The target is a DUF2911 domain-containing protein from Gemmatimonadota, possibly just one domain of it.

Target sequence: MRSLTSSRYLALLVPATIGLVAAARTPTARLSGPPWISIEYPANPLDGTTRGAYLLVHAFHHGTPVQSPVRGTAEGLVAGERKSITLRFDTTSRPGVYALRKQWNDDGVWSLLISVEQHTDDVAQALVELSADGGVSAVRVPTRLERGWTIPRRVTAQEVEQSLQSRAPRTAQARR

Starting minibinder sequence: MISLEEAAERIRRSKERGDYEVFVSPFYSLDPGPVIVTLRARDTGELLEAVMTREKADELLAA

Co-folded model of the target and the binder:
Amino acid sequence: MRSLTSSRYLALLVPATIGLVAAARTPTARLSGPPWISIEYPANPLDGTTRGAYLLVHAFHHGTPVQSPVRGTAEGLVAGERKSITLRFDTTSRPGVYALRKQWNDDGVWSLLISVEQHTDDVAQALVELSADGGVSAVRVPTRLERGWTIPRRVTAQEVEQSLQSRAPRTAQARR
Amino acid sequence: MISLEEAAERIRRSKERGDYEVFVSPFYSLDPGPVIVTLRARDTGELLEAVMTREKADELLAA
Repeated sequence: MRSLTSSRYLALLVPATIGLVAAARTPTARLSGPPWISIEYPANPLDGTTRGAYLLVHAFHHGTPVQSPVRGTAEGLVAGERKSITLRFDTTSRPGVYALRKQWNDDGVWSLLISVEQHTDDVAQALVELSADGGVSAVRVPTRLERGWTIPRRVTAQEVEQSLQSRAPRTAQARR
Repeated sequence: MISLEEAAERIRRSKERGDYEVFVSPFYSLDPGPVIVTLRARDTGELLEAVMTREKADELLAA
């Protein structure tokens, strides 16, 4: 029953995979690049094992759910003070699906930096921007082109700071 | 994960007979991302998921 989502992810990855296969020694050794991250928001209320989750993190490799380590921080700007909270993620009964429950305060501006890590070298990251009402307003999964492949890259520290500054309350600060 | 055709069928049955509970969440993968539609069979509690465009989900769920 994963064929539709897997087919779409496989189709999205096939052009990037072709470039890697042309340049790589063996596709099985690398599996066509790093893991993939997707953010489900809001978390569906129909799965009792994820009840109360703020969002769900989906980890994929070659379109197949994988149980890769998921880590993250909530990056905040509260009354002009930078905050960083290490986030705790719960595994679920569904492979490759992780639950995040709210762990930051309502005050301030927040962005979530969430990572799926296959190994130390292979990371996909999502930068999740929160609106003033506490919901998700944007999710960015930065990528780069490598030898014809679209692959995930790390979010930069500048991208995190720009995310917070552009949404700082009562500041007419230029977006950078 | 079920196909779009399978999801459409179950959404129709849910509208006609109440066979499924249906919930739609944005599913951010790349910008812009699709949605994920979760269905729960009322009789068994079985969970099914389908990924589709927001436009297609709106089309299938329209009254």

All structures and binding effects here are model predictions, and experiments could tell a different story.

Trial 1. What happens on changing the binder's glutamate 21 to aspartate? Glu21, in the first strand, rests against target Leu46.

Result: The substitution is predicted to strengthen binding and is carried forward. Asp21 still touches Leu46, while the binder shifts and its Leu30 reaches target Thr143. The charge is unchanged, so the shorter side chain may simply allow a better fit.

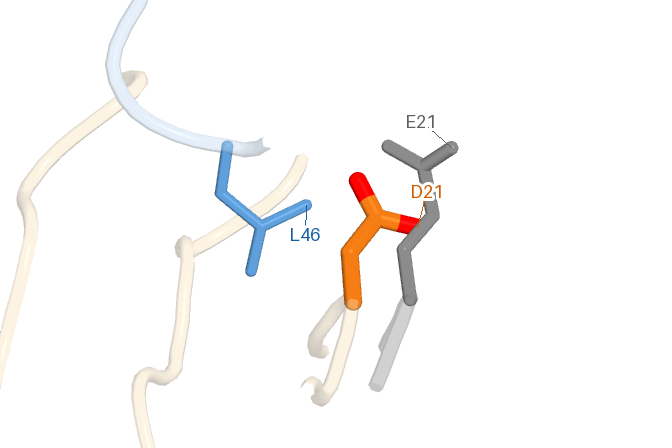
Glutamate 21 to aspartate beside target Leu46, with the old side chain gray, the new one orange and target residues blue. Each close-up shows one of several predicted models, with close polar atoms joined by dashes; the text follows the consensus of the predictions, so the two can differ.

Trial 2. How does the binder respond to threonine 38 to methionine? This second-strand residue contacts target Asn44 and Leu46.

Result: Affinity is expected to drop sharply, and the running best stands. The model cannot place the variant reliably. Threonine is compact and suits a strand, whereas the longer methionine may crowd the target loop.

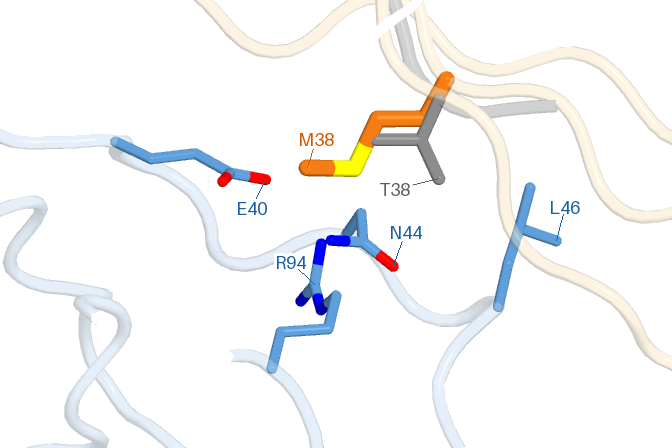
Threonine 38 to methionine, overlaid on the earlier pose near target Asn44, Leu46 and Arg94.

Trial 3. What comes of combining phenylalanine 23 to tryptophan, leucine 30 to isoleucine, leucine 39 to aspartate and glutamate 49 to glutamine? Binder Phe23 lies against target Asn44, Pro45 and Leu46, and binder Leu30 against target Trp36 and Thr143. Binder Leu39 grazes target Leu46, while binder Glu49 forms a salt bridge with target Arg94 near the like-charged target Glu40.

Result: By the model, this variant is far less likely to bind, and it is dropped. No dependable pose emerges. Added bulk at 23, a charge in a possibly buried site at 39 and removal of the charge at 49 are all plausible causes, but none is isolated.

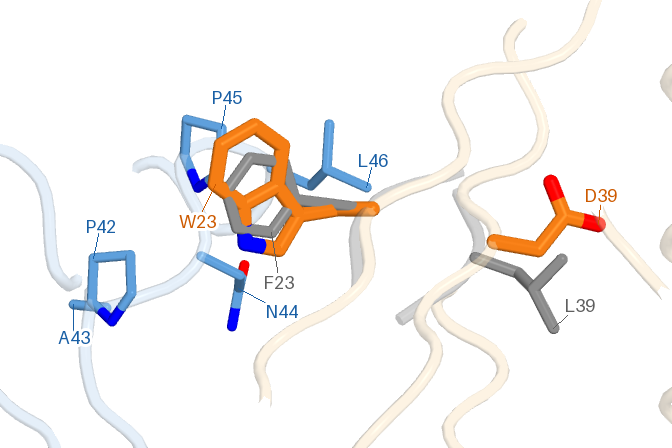
Phenylalanine 23 to tryptophan and leucine 39 to aspartate, overlaid on the earlier pose beside target Pro42 through Leu46.

Trial 4. What does leucine 30 to valine do? This binder loop residue touches target Trp36 and Thr143.

Result: The change is predicted to be beneficial and joins the running best. The binder shifts, and Val30 keeps both contacts while adding target Val141. A smaller nonpolar side chain probably nestles more easily into this largely hydrophobic patch.

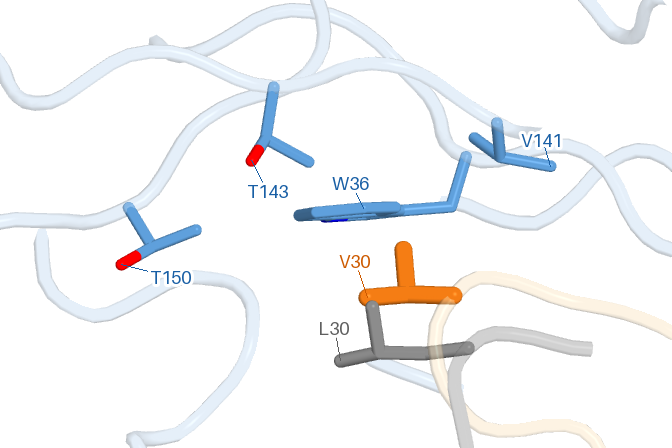
Leucine 30 to valine among target Trp36, Val141 and Thr143.

Trial 5. What is the effect of phenylalanine 27 to histidine? The binder's first-strand Phe27 lies across target Ser38, Glu40 and His58.

Result: Binding is predicted to weaken greatly, so Phe27 stays. The variant has no trustworthy placement. Histidine is smaller and more polar, and may cover this face of the target's strands less well than a phenyl ring.

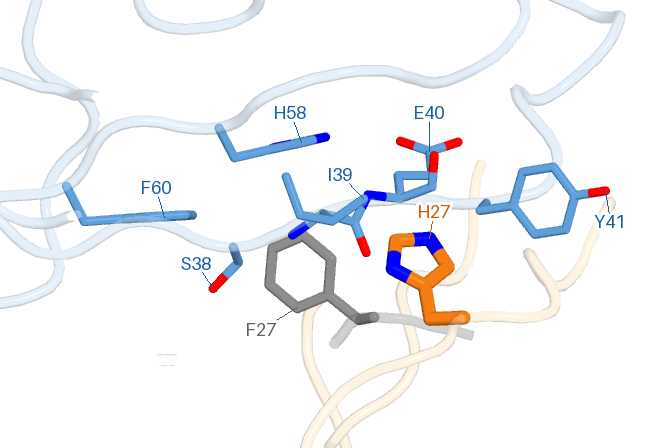
Phenylalanine 27 to histidine, overlaid on the earlier pose near target Ser38, Glu40, His58 and Phe60.

Trial 6. How does phenylalanine 23 to asparagine play out? The binder's ring sits against target loop residues Asn44, Pro45 and Leu46.

Result: This substitution is expected to enhance affinity and is kept. Asn23 retains all three contacts, and binder Leu47 gains one with target Arg94. A ring is apparently unnecessary here, and a compact amide may better suit the partly polar loop.

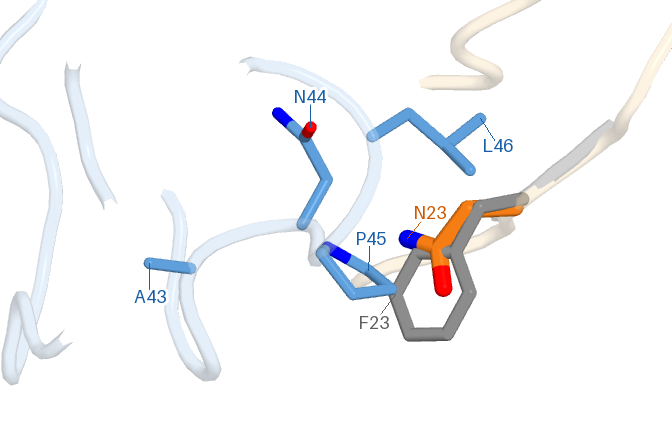
Phenylalanine 23 to asparagine beside target Asn44, Pro45 and Leu46.

Trial 7. What follows from aspartate 31 to valine? Asp31 is in a binder loop and has no lasting contact with the target.

Result: The change is predicted to be neutral and is not adopted. Val31 also stays clear of the target, which probably explains why losing the charge matters so little.

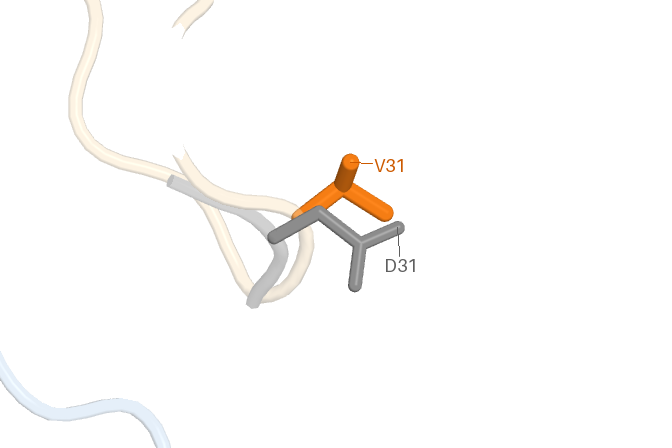
Aspartate 31 to valine, with no target residue near enough to draw.

Trial 8. What does threonine 38 to methionine do in the present running best? Binder Thr38 still touches target Asn44 and Leu46.

Result: The variant is again much less likely to bind, by the model, and Thr38 remains. In a shifted pose, Met38 keeps both contacts and reaches target Arg94, while binder Asn23 gains a hydrogen bond to target Asn44. However, binder Val30 leaves target Trp36, and binder Glu49 draws away from target Glu40 and stops packing against Arg94. The longer side chain seems to make room for itself at the expense of contacts elsewhere.

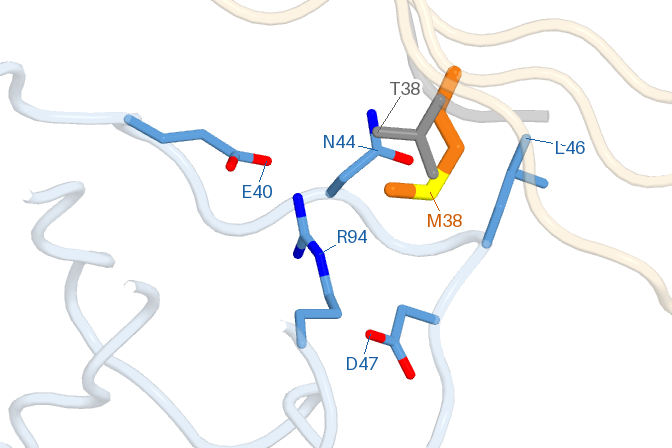
Threonine 38 to methionine near target Glu40, Asn44, Leu46 and Arg94.

Trial 9. How does the design fare with valine 22 to serine? Val22, in the binder's first strand, only brushes target Leu46.

Result: A large loss of affinity is expected, and the running best is unchanged. Ser22 brushes Leu46 too, so the contacts offer no explanation. Valine favors strands and may support the binder's own fold in a way serine cannot.

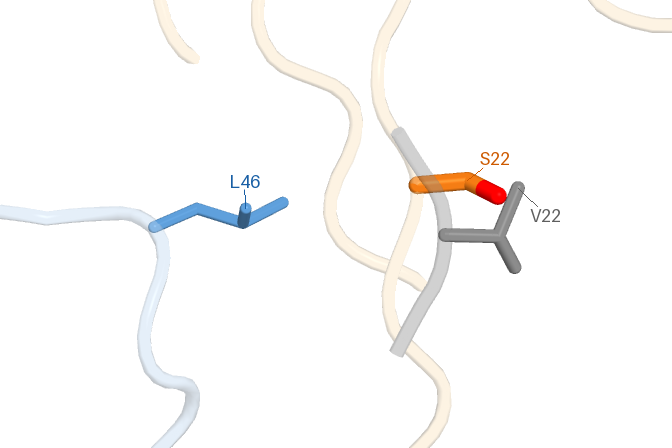
Valine 22 to serine near target Leu46.

Trial 10. What happens with proline 26 to lysine? Binder Pro26 rests against target Tyr41, and their backbones share a hydrogen bond.

Result: The substitution is predicted to be strongly deleterious and is discarded. Lys26 keeps the hydrogen bond but loses the packing. Binder Asn23 gains a hydrogen bond to target Asn44, and binder Tyr28 and Ser29 make new contacts with target Ser38. Meanwhile, binder Phe27 loses target Ser38, binder Ile36 loses target Glu40, and binder Arg40 loses its hydrogen bond to target Leu46. Proline's rigid ring probably both fits Tyr41 and holds the strand in shape.

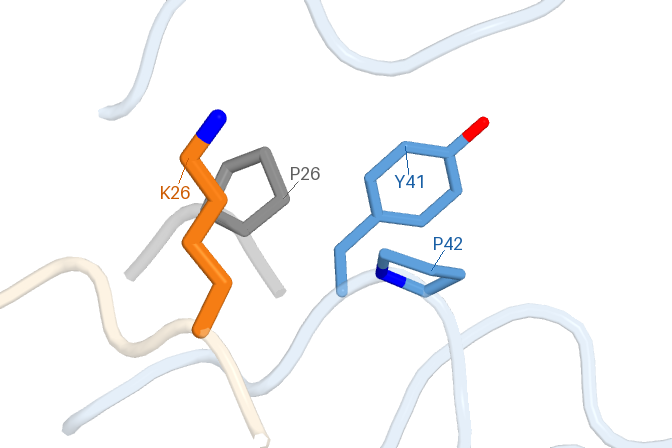
Proline 26 to lysine beside target Tyr41 and Pro42.

Trial 11. What is the effect of tyrosine 28 to phenylalanine? Binder Tyr28 pairs its backbone with target Ile39 and lies against that residue and target Val139.

Result: Binding is predicted to weaken, so Tyr28 is retained. The pose moves, but Phe28 makes the same contacts. The missing hydroxyl appears to matter, although the contacts do not show why.

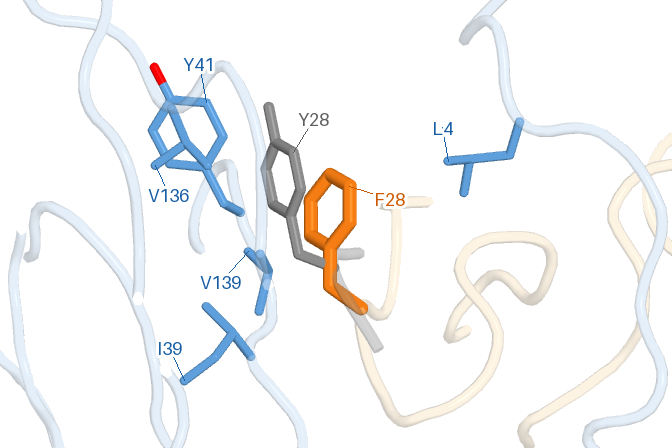
Tyrosine 28 to phenylalanine near target Ile39, Tyr41 and Val139.

Trial 12. What comes of asparagine 23 to aspartate, valine 30 to alanine, threonine 38 to leucine and lysine 56 to glutamate together? Binder Asn23 and Thr38 both touch target Asn44 and Leu46, with Asn23 also meeting target Pro45. Binder Val30 contacts target Trp36, Val141 and Thr143. Lys56, in the binder's second helix, has no persistent target contact.

Result: The combination is expected to reduce affinity greatly and is set aside. The model finds no reliable arrangement for the complex. Leucine at 38 may crowd the loop, as methionine seemed to, and a charge at 23 may be unwelcome, but the effects cannot be separated.

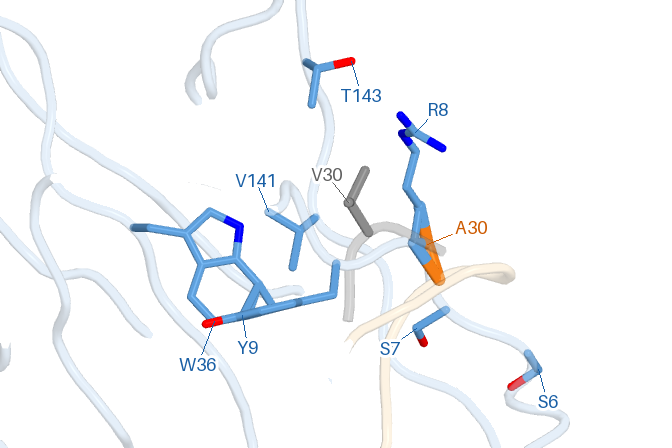
Valine 30 to alanine in trial 12, with target Trp36, Val141 and Thr143.

Trial 13. What about leucine 4 to tyrosine, valine 30 to alanine, aspartate 43 to alanine and lysine 56 to glutamate? Of these binder residues, only Val30 steadily touches the target, at Trp36, Val141 and Thr143. Leu4 and Lys56 are in helices, and Asp43 is in a loop.

Result: By the model, this variant is more likely to bind, and all four substitutions enter the running best. Ala30 keeps Trp36 and Val141 but lets go of Thr143, and the other three still make no steady contact. The contacts do not explain the gain, and no single substitution can be credited. Since Ala30 and Glu56 are tolerated here, the previous trial's loss more likely came from position 23, position 38 or both.

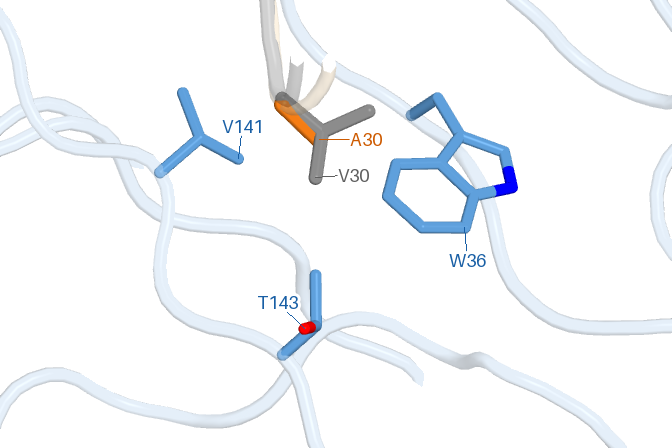
Valine 30 to alanine in trial 13, beside target Trp36, Val141 and Thr143.

Trial 14. How does the binder respond to arginine 40 to phenylalanine? Its second-strand Arg40 lies against target Leu46 and forms a hydrogen bond to that residue's backbone.

Result: Predicted binding is much weaker, and Arg40 stays. The pose shifts, and Phe40 touches target Leu46 and Asp47 without the hydrogen bond. A ring that cannot donate one, placed beside an acidic residue, is probably a poor trade for arginine.

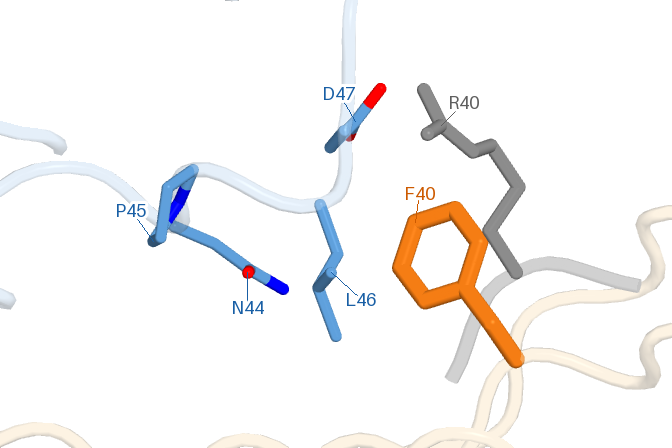
Arginine 40 to phenylalanine near target Leu46 and Asp47.

Trial 15. What does serine 29 to proline do? This binder loop residue forms a hydrogen bond with target Ser38.

Result: The model rates the change as highly deleterious, and it is not kept. Pro29 touches target Val141 in a shifted pose, but the hydrogen bond is gone and binder Ala30 loses target Trp36 and Val141. Proline lacks a hydroxyl and restricts the backbone, which may pull its neighbor out of position.

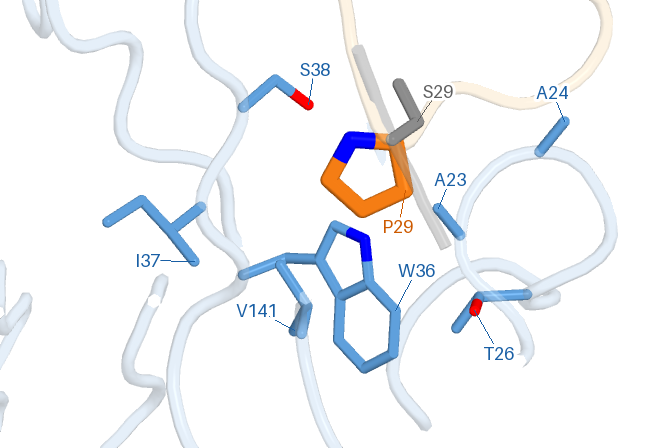
Serine 29 to proline, with the old binder overlaid on the new pose near target Trp36, Ser38 and Val141.

Trial 16. What follows from asparagine 23 to threonine? Binder Asn23 touches target Asn44, Pro45 and Leu46.

Result: Expected affinity falls steeply, so Asn23 remains. The binder shifts, and Thr23 keeps Pro45 and Leu46 but misses Asn44. Both phenylalanine and asparagine reached Asn44, suggesting that threonine, which branches close to the backbone, has the wrong reach or shape.

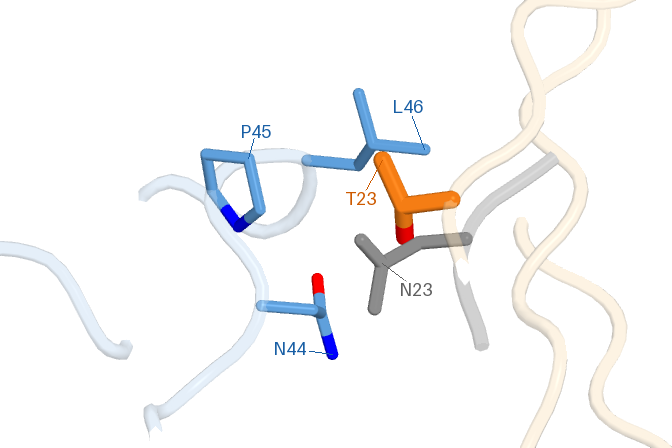
Asparagine 23 to threonine beside target Asn44, Pro45 and Leu46.

Trial 17. What happens with glutamate 49 to aspartate? Glu49, in the binder's third strand, lies against target Arg94 and forms a salt bridge with it, close to the like-charged target Glu40.

Result: Predicted binding is about the same, and the running best keeps Glu49. Asp49 preserves both interactions with Arg94 and sits farther from Glu40, while a shift brings binder Met1 against target Pro65. Either acid seems able to serve here.

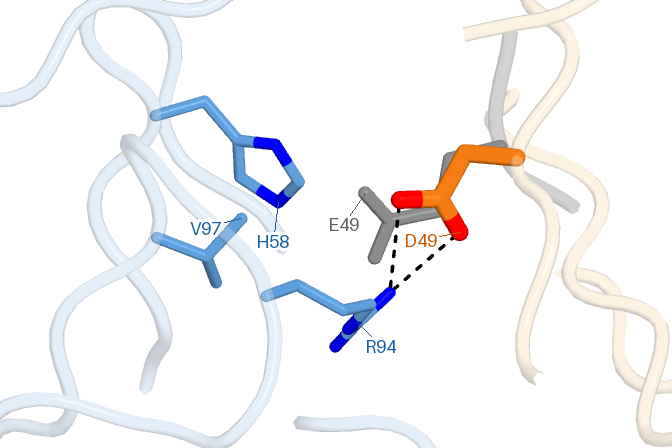
Glutamate 49 to aspartate near target His58, Arg94 and Val97.

The best design overall comes from trial 13 and differs from the start at Tyr4, Asp21, Asn23, Ala30, Ala43 and Glu56. By the model, it is far more likely to bind than the starting design, and its interface is predicted with confidence.

Final sequence: MISYEEAAERIRRSKERGDYDVNVSPFYSADPGPVIVTLRARATGELLEAVMTREEADELLAA

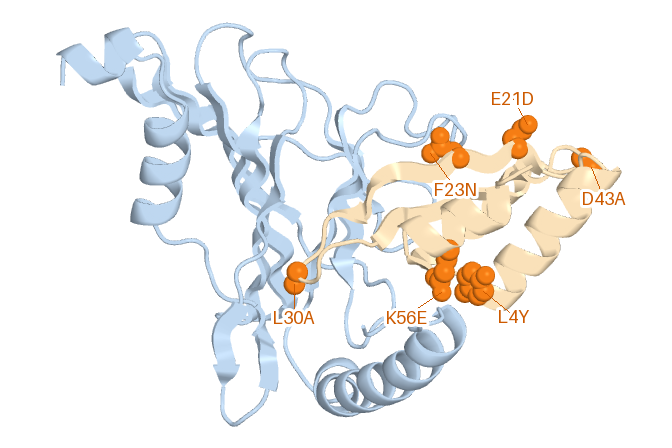
The final complex, with the target pale blue, the binder pale orange and side chains that differ from the start as orange spheres.

For this target, the predictions favor a binder strand that pairs its backbone with target Ile39 and Tyr41. Along it, the binder does best with a rigid proline at 26 against target Tyr41, a phenylalanine at 27 over target Ser38, Glu40, His58 and Phe60, and a tyrosine at 28 against target Ile39 and Val139. Just beyond, they favor serine at 29 to hydrogen bond with target Ser38, and a small nonpolar residue at 30 against target Trp36 and Val141.

Around the target loop containing Asn44 and Leu46, the preferred binder residues are a short aspartate at 21, asparagine at 23, a compact threonine at 38 and arginine at 40 to bond with the loop's backbone. Either acid at binder position 49 can pair with target Arg94.

The predictions argue against giving the binder a long side chain at 38, threonine at 23, lysine at 26, histidine at 27, phenylalanine at 28 or 40, or proline at 29. They also favor keeping binder Val22, where serine is costly even though the position hardly meets the target.